User: The target is a ketosteroid isomerase-related protein from Mucilaginibacter.

Target sequence: MTTKEIVQQVIDAFDNNDVEKILSFFADDVKWTMKGSSVTFMNGKNEVEQFLGGMEDVKMVSSTKEHIIVEGNTVAVDGLVQCKDKNGKDMAMYYADIYELENDKVKKVTSYIVDKKE

Starting minibinder: GLTLIELARLFKEQVKPDDSKETTRAKFKKFYKENKKAIEKALETASVLEYFQWKAAINTGNALFVLDILRADQ

Here is the predicted structure of the unmutated complex.
Amino acid sequence: MTTKEIVQQVIDAFDNNDVEKILSFFADDVKWTMKGSSVTFMNGKNEVEQFLGGMEDVKMVSSTKEHIIVEGNTVAVDGLVQCKDKNGKDMAMYYADIYELENDKVKKVTSYIVDKKE
Amino acid sequence: GLTLIELARLFKEQVKPDDSKETTRAKFKKFYKENKKAIEKALETASVLEYFQWKAAINTGNALFVLDILRADQ
């Protein structure tokens, strides 16, 4: 599988909220940094699983992908995500994610997140 | 009402640098129970990332997601 094909499958797994499939593409020692109004560091597949699993109350309403850019083992994806929690609170964010692959696994993700204002 | 950043600072004041992961988890569970209403109110106006961090910490007990809020840029 190509680098683009791997990341496309990861994106599809995120869209389907398929945490097990997402994790299957991640290296055991993956690092995921999320940056925005705050910062989060996830080190290793277990912390990624905890973070994603901890979002049990949040449902994705829609997801768009504006660009998918591939350079070697690096993929950049940006777009918009809309979510709703169990109480009906609407949340929306613009994102840019940079994936770095090694040995056909996601080794590093850097995410930039900007709240979408109404 | 207190913001999620202010609540994270209050929690950090209860954590010692040499606390184990297990001790920190127990302190966070206690902090959440004692401050549940304030945290739930602050979540109503949280940024998306802060919302995700606090929800992950609450649902898993991993307080590092909350303590990350206070870390300097890497």

Model: All the structures and effects on binding discussed here are inferred by computation, not observed in an experiment.

User: What happens with Tyr51Ser and Asn62Thr together in the binder?

Model: The mutant ranks about level with the starting design, which remains the baseline. Binder Tyr51 hydrogen-bonds to target Asp85 and rests against Lys89 and Met91, two residues that serine only grazes. Thr62 likewise gives up the hydrogen bond from Asn62 to target Gln50. New contacts elsewhere, including binder Phe52 against target Met91, may compensate.

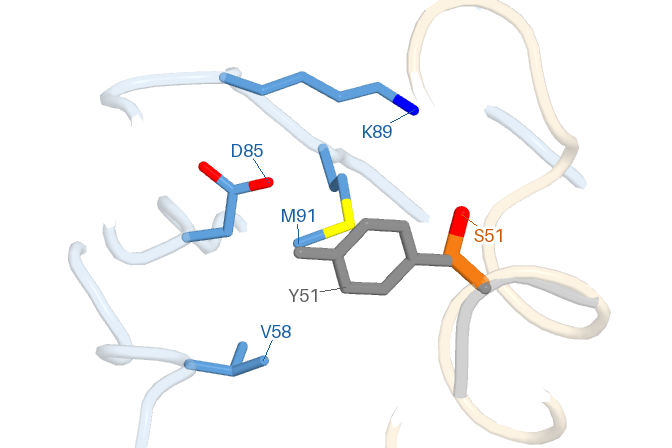
Tyr51Ser is shown with the old side chain in gray, the new one in orange, and target Val58, Asp85, Lys89 and Met91 in blue. Each close-up shows one of several predicted models, with close polar atoms joined by dashes; a bond that most other predictions lack is treated as absent in the text.

User: How does Ile69Met fare?

Model: It brings a large predicted gain and becomes the baseline. Both side chains, on the binder's fourth helix, only brush target Ser38 and Val39. Nearby, target Thr40 trades a hydrogen bond with binder Gln53 for one with binder Asp68. Flexible, unbranched methionine may let the helix settle differently, but the contacts do not explain so large an effect.

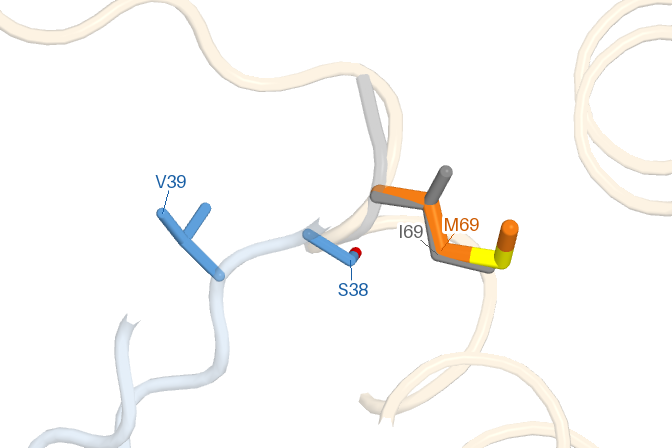
Ile69Met is shown beside target Ser38 and Val39.

User: What about Ser47Pro?

Model: The ranking hardly moves, so Ser47 stays. In the loop before the binder's third helix, serine hydrogen-bonds to target Ser37, whereas proline simply rests against it. Binder Glu50 picks up a hydrogen bond to Ser37, which may make up for the missing hydroxyl.

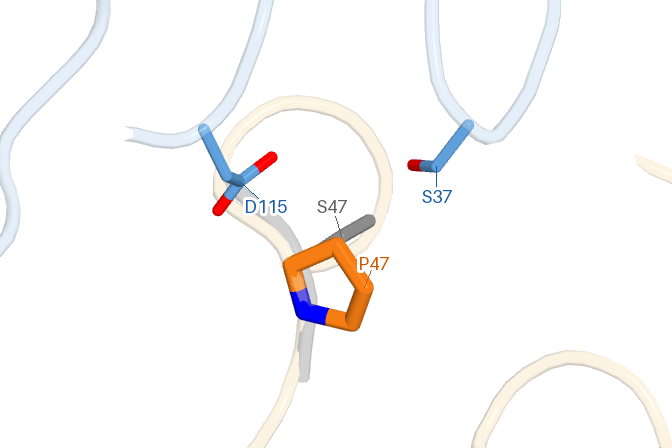
Ser47Pro appears with target Ser37 and Asp115.

User: And Asp68Val, on the fourth helix?

Model: This substitution is expected to hurt and is not kept. Binder Asp68 hydrogen-bonds to target Thr40 and the backbone of Phe41. Valine lies against both residues, but its side chain can form neither bond. Although binder Gln53 regains its bond to Thr40, this target strand seems to prefer a polar partner at position 68.

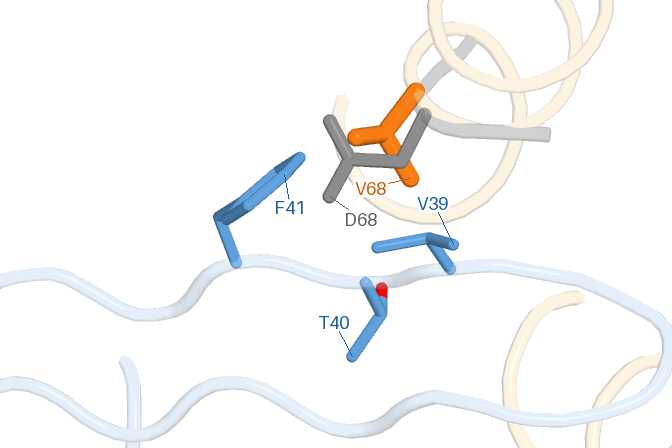
Asp68Val is drawn with target Val39, Thr40 and Phe41.

User: What comes of pairing Leu49Asp with Asn59His?

Model: The pair ranks far lower than the baseline and is dropped. Binder Leu49 nestles against target Met34, Lys35 and Ser38. Aspartate instead bonds to the backbone of Ser37 and Ser38, bringing its negative charge close to target Asp115. At binder position 59, histidine shifts a backbone hydrogen bond from target Gly54 to Gly53. Lost hydrophobic packing and charge repulsion are plausible causes, though neither substitution is tested alone.

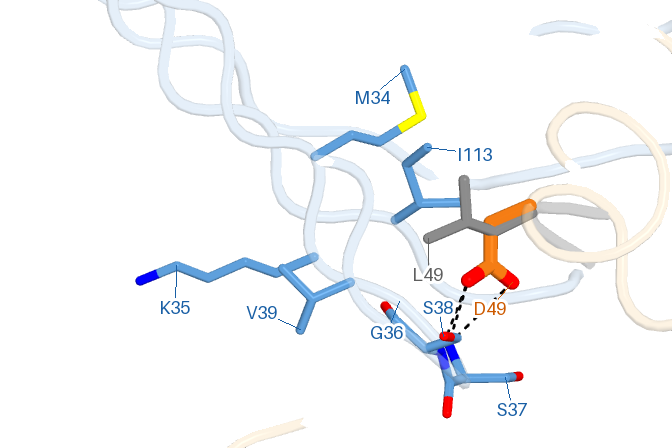
Leu49Asp is shown with the target stretch from Met34 to Val39, along with Ile113.

User: How does Phe52Tyr compare?

Model: It underperforms by a wide margin in silico, so phenylalanine stays. From the third helix, binder Phe52 touches a hydrophobic patch formed by target Phe51, Met55 and Met93. Tyrosine keeps the first two but exchanges Met93 for Val58 and Met91, while binder Tyr51 loses its hold on target Asp85 and Lys89. The added hydroxyl may fit poorly among these nonpolar groups and displace its neighbors.

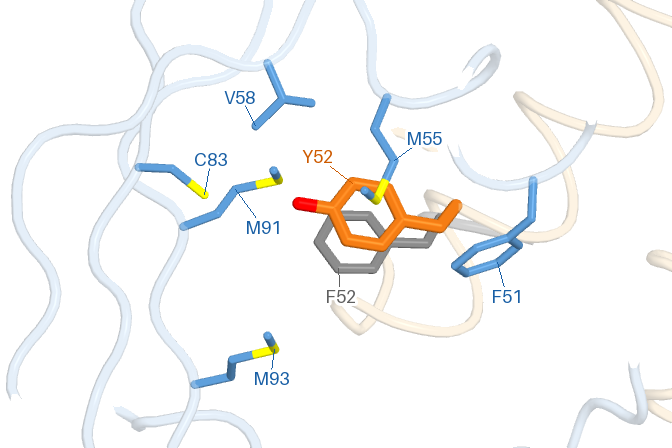
Phe52Tyr appears among target Phe51, Met55, Val58, Met91 and Met93.

User: And Phe52Gly at the same position?

Model: The result is essentially a tie, and the baseline stands. Glycine leaves target Met93 and scarcely reaches Phe51 and Met55. However, binder Leu49 now meets target Phe51, and binder Val48 meets target Met91. Neighbors may therefore cover for a missing ring more easily than they accommodate an extra hydroxyl.

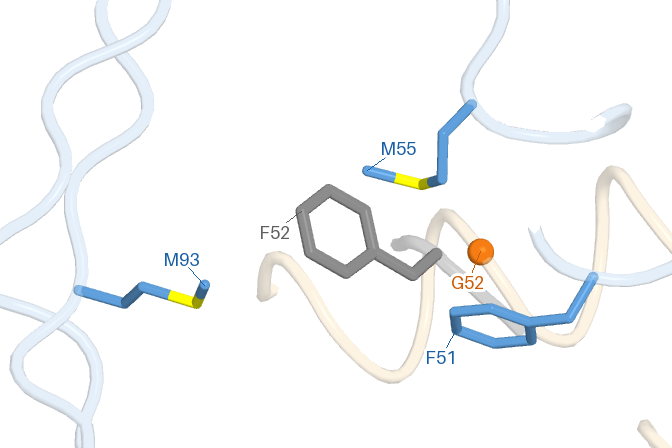
Phe52Gly is shown with target Phe51, Met55 and Met93.

User: What does Ala63Gly do?

Model: It gives a predicted loss and is set aside. Neither residue has a lasting contact with the target, and the mutant even adds a salt bridge from binder Lys21 to target Glu47, so the contacts offer no explanation. Glycine's flexibility might destabilize the start of the fourth helix.

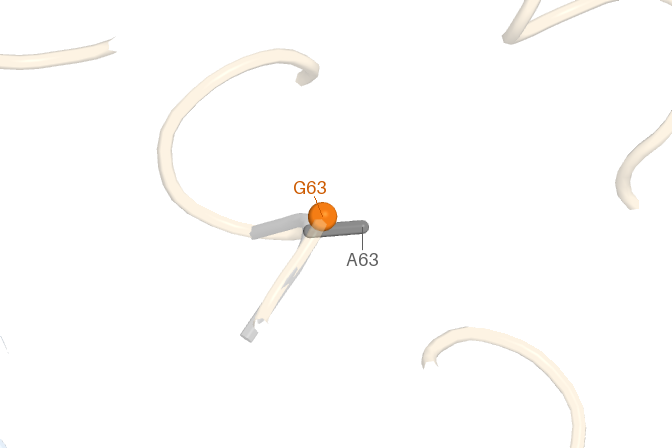
Ala63Gly is shown with no target residue near enough to draw.

User: Where does Gln53Phe land?

Model: It ranks far lower, and Gln53 is retained. This third-helix glutamine hydrogen-bonds to target Ser38 and the backbone of Val39. Phenylalanine replaces those bonds with packing against target Met34, Met42 and Phe51, while binder Asp68 loses its bonds to target Thr40 and Phe41. The extra hydrophobic contact apparently cannot repay the loss of that polar network.

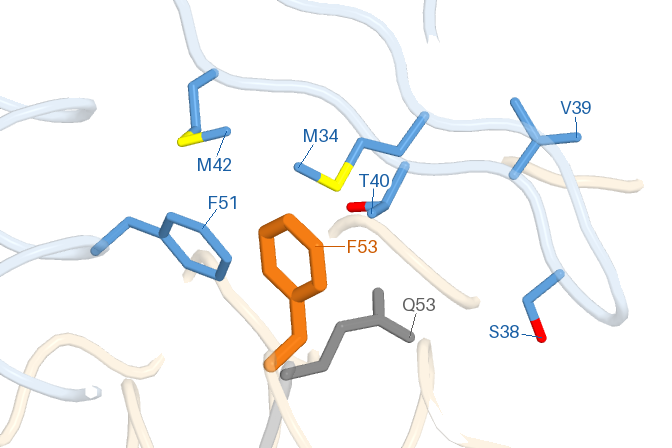
Gln53Phe is drawn with target Met34, Ser38, Val39, Thr40, Met42 and Phe51.

User: What about Glu44Ile, on the second helix?

Model: No real change is predicted, and it is not carried forward. Both residues hydrogen-bond to target Lys89 through the binder's backbone, which probably explains why the side chain matters little.

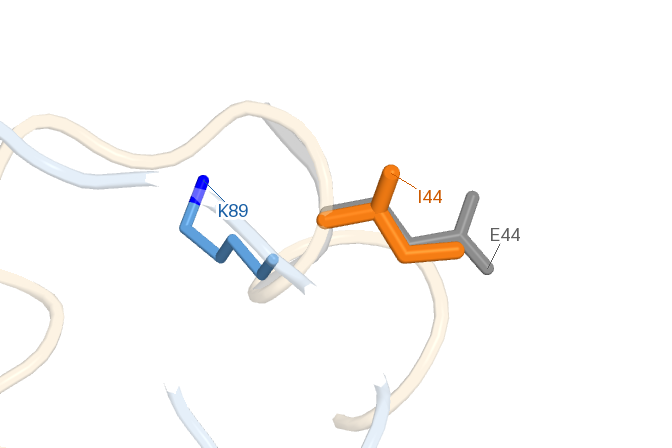
Glu44Ile appears beside target Lys89.

User: How does Lys55Tyr turn out?

Model: The mutant underperforms in silico, leaving the baseline as it is. Binder Lys55 only skims the target, whereas tyrosine lies against target Met55, Asp57, Val58 and Lys86 and hydrogen-bonds to Asp57. Meanwhile, binder Tyr51, one helical turn away, loses its bond to target Asp85 and its packing with Lys89. The new ring may gain its contacts at that neighbor's expense.

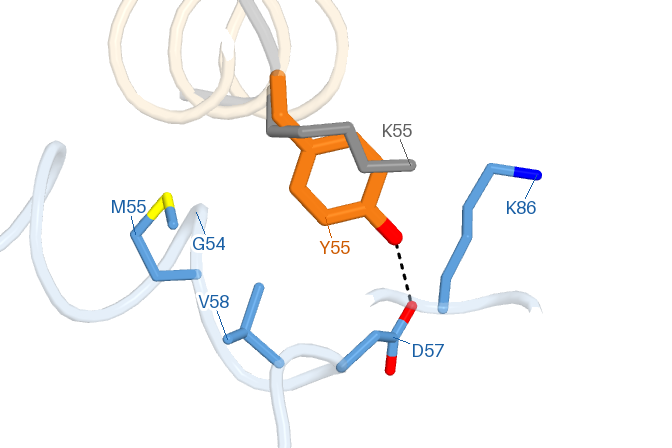
Lys55Tyr is shown with target Gly54, Met55, Asp57, Val58 and Lys86.

User: What is the effect of Met69Asn?

Model: The predicted loss is large, so methionine stays. Asparagine adds a hydrogen bond to the backbone of target Val39, which methionine hardly touches. Target Thr40 also switches its hydrogen bond from binder Asp68 back to Gln53, the arrangement seen with isoleucine. This suggests that position 69 acts indirectly, through how its neighbors meet the strand.

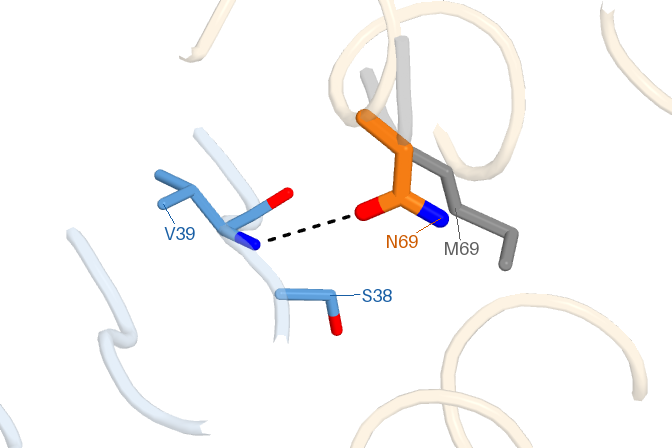
Met69Asn is drawn next to target Ser38 and Val39.

User: And Ser47Asp combined with Phe52Leu?

Model: Together they are expected to hurt considerably, and neither is kept. Binder Asp47 preserves the hydrogen bond to target Ser37 but sits against Asp115, another acidic residue. Binder Leu52 holds on to target Phe51 and Met55 but loses Met93. Since even glycine is tolerated at 52, the aspartate is a reasonable suspect, though the pair does not separate their effects.

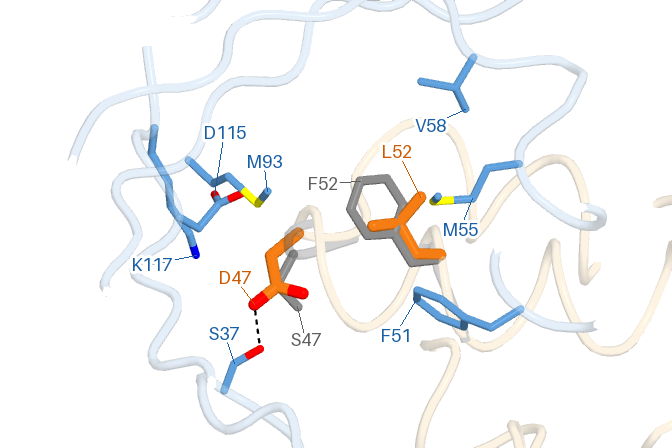
Phe52Leu and Ser47Asp appear with target residues including Ser37, Phe51, Met55, Met93 and Asp115.

User: How does Asp68Tyr do?

Model: It ranks lower and is discarded. Like valine, tyrosine leans on target Thr40 and Phe41 without aspartate's hydrogen bonds. Binder Arg71 also loses contact with Phe41, and binder Tyr51 with target Asp85 and Lys89. With both a small and a large replacement falling short, the missing bonds look more important than size.

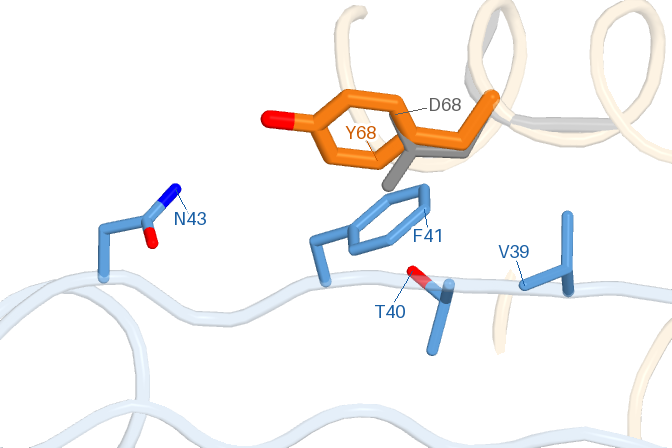
Asp68Tyr is shown with target Val39, Thr40, Phe41 and Asn43.

User: What about Phe52Met with Asn59Thr?

Model: This mutant is roughly on a par with the baseline and does not replace it. Binder Met52 still touches target Phe51 and Met55, though not Met93. Binder Thr59 rests on target Gly54 without asparagine's backbone bond. Binder Tyr51 again lets go of target Asp85 and Lys89, so that change alone is unlikely to explain the earlier losses.

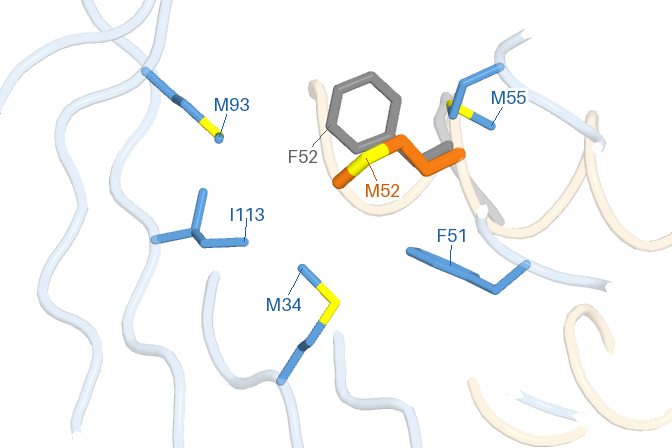
Phe52Met is drawn with target Met34, Phe51, Met55, Met93 and Ile113.

User: What happens with Thr60Ser?

Model: It outperforms the baseline in silico and is carried forward alongside Met69. At the end of the third helix, both residues sit against target Gln50. Elsewhere, the backbone of binder Ala46 gains a hydrogen bond to target Lys89, and binder Val48 and Lys55 meet target Met91 and Gly54, respectively. Other contacts lapse, including the bond from binder Asn59 to Gly54. Removing a methyl group may let the helix reseat, but no single contact accounts for the gain.

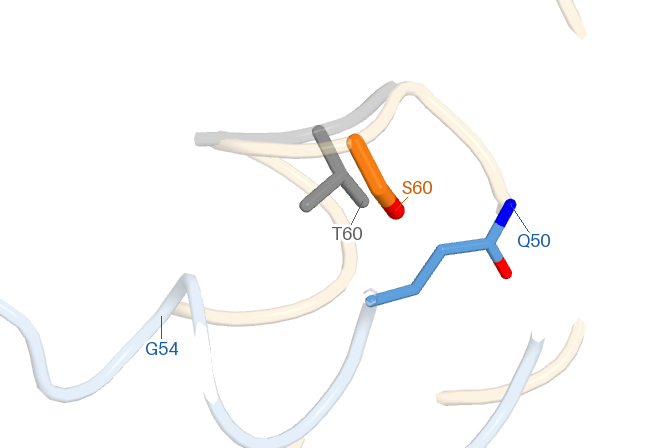
Thr60Ser appears beside target Gln50 and Gly54.

User: How does Asn59Gln compare?

Model: It makes little difference to the ranking and is not adopted. In the current baseline, binder Asn59 hydrogen-bonds to the backbone of target Gly53. The longer glutamine rests on Gly53 and bonds to target Glu56 instead, seemingly an even trade.

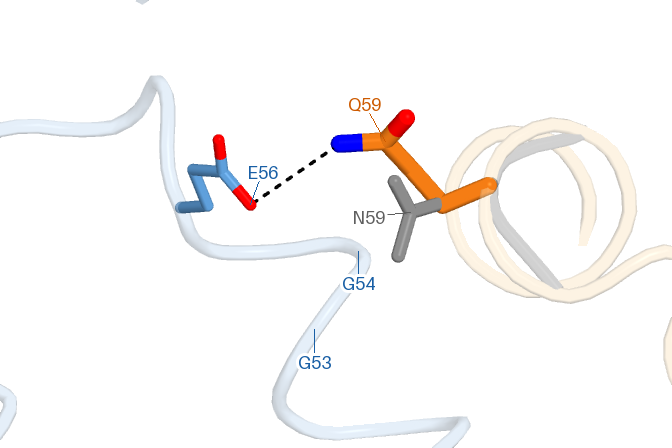
Asn59Gln is shown with target Gly53, Gly54 and Glu56.

User: And Asn59Lys together with Leu64Lys?

Model: The pair is expected to help, and this mutant becomes the baseline. Binder Lys59 exchanges the bond to target Gly53 for a salt bridge with Glu56. On the fourth helix, Leu64 has no persistent target contact, whereas Lys64 forms a salt bridge with target Glu47 and a hydrogen bond to the backbone of Phe41. Matching these acidic residues with positive charges probably contributes, but neither lysine can be credited alone.

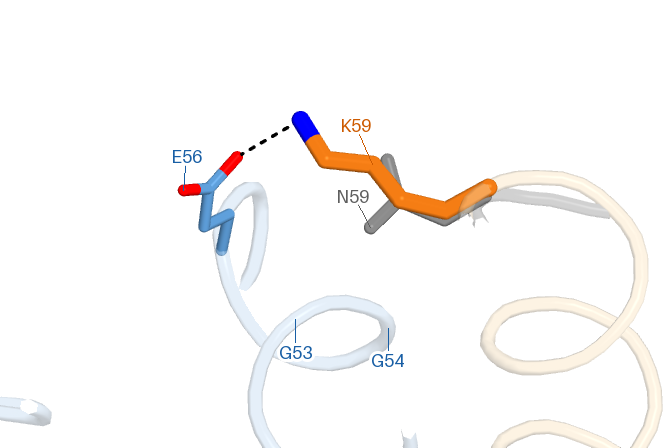
Asn59Lys is drawn with target Gly53, Gly54 and Glu56.

User: Which design ranks highest overall?

Model: The one carrying Ile69Met, Thr60Ser, Asn59Lys and Leu64Lys. It ranks far higher than the start, and its interface is predicted with confidence.

Final sequence: GLTLIELARLFKEQVKPDDSKETTRAKFKKFYKENKKAIEKALETASVLEYFQWKAAIKSGNAKFVLDMLRADQ

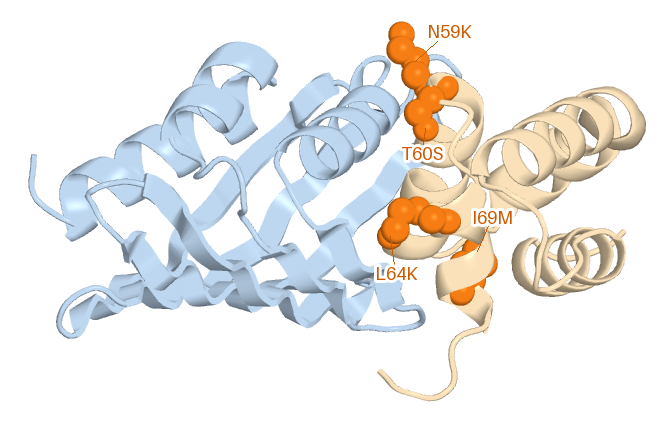
The whole final complex shows the target in pale blue and the binder in pale orange, with side chains that differ from the start as orange spheres.

User: So what does this target want from a binder?

Model: The predictions favor a hydrophobic center with polar contacts around it, carried mainly by the binder's third and fourth helices. Binder Val48, Leu49, Phe52, Ala56 and Phe65 cover target Phe51 and the surrounding methionines. Position 52 has some latitude, accepting glycine, or methionine in a double mutant, but not tyrosine.

Along the target's Ser38 to Phe41 stretch, they favor the hydrogen bonds of binder Gln53 and Asp68, with methionine at 69 beside them. They also prefer serine to threonine at binder position 60, and lysines at 59 and 64, taken as a pair, facing target Glu56 and Glu47.

The changes to avoid, by these predictions, are hydrophobic or aromatic replacements at binder positions 53 and 68, tyrosine at 52 or 55, glycine at 63 and asparagine at 69. Acidic residues near target Asp115 also look unfavorable, although that evidence comes only from double mutants.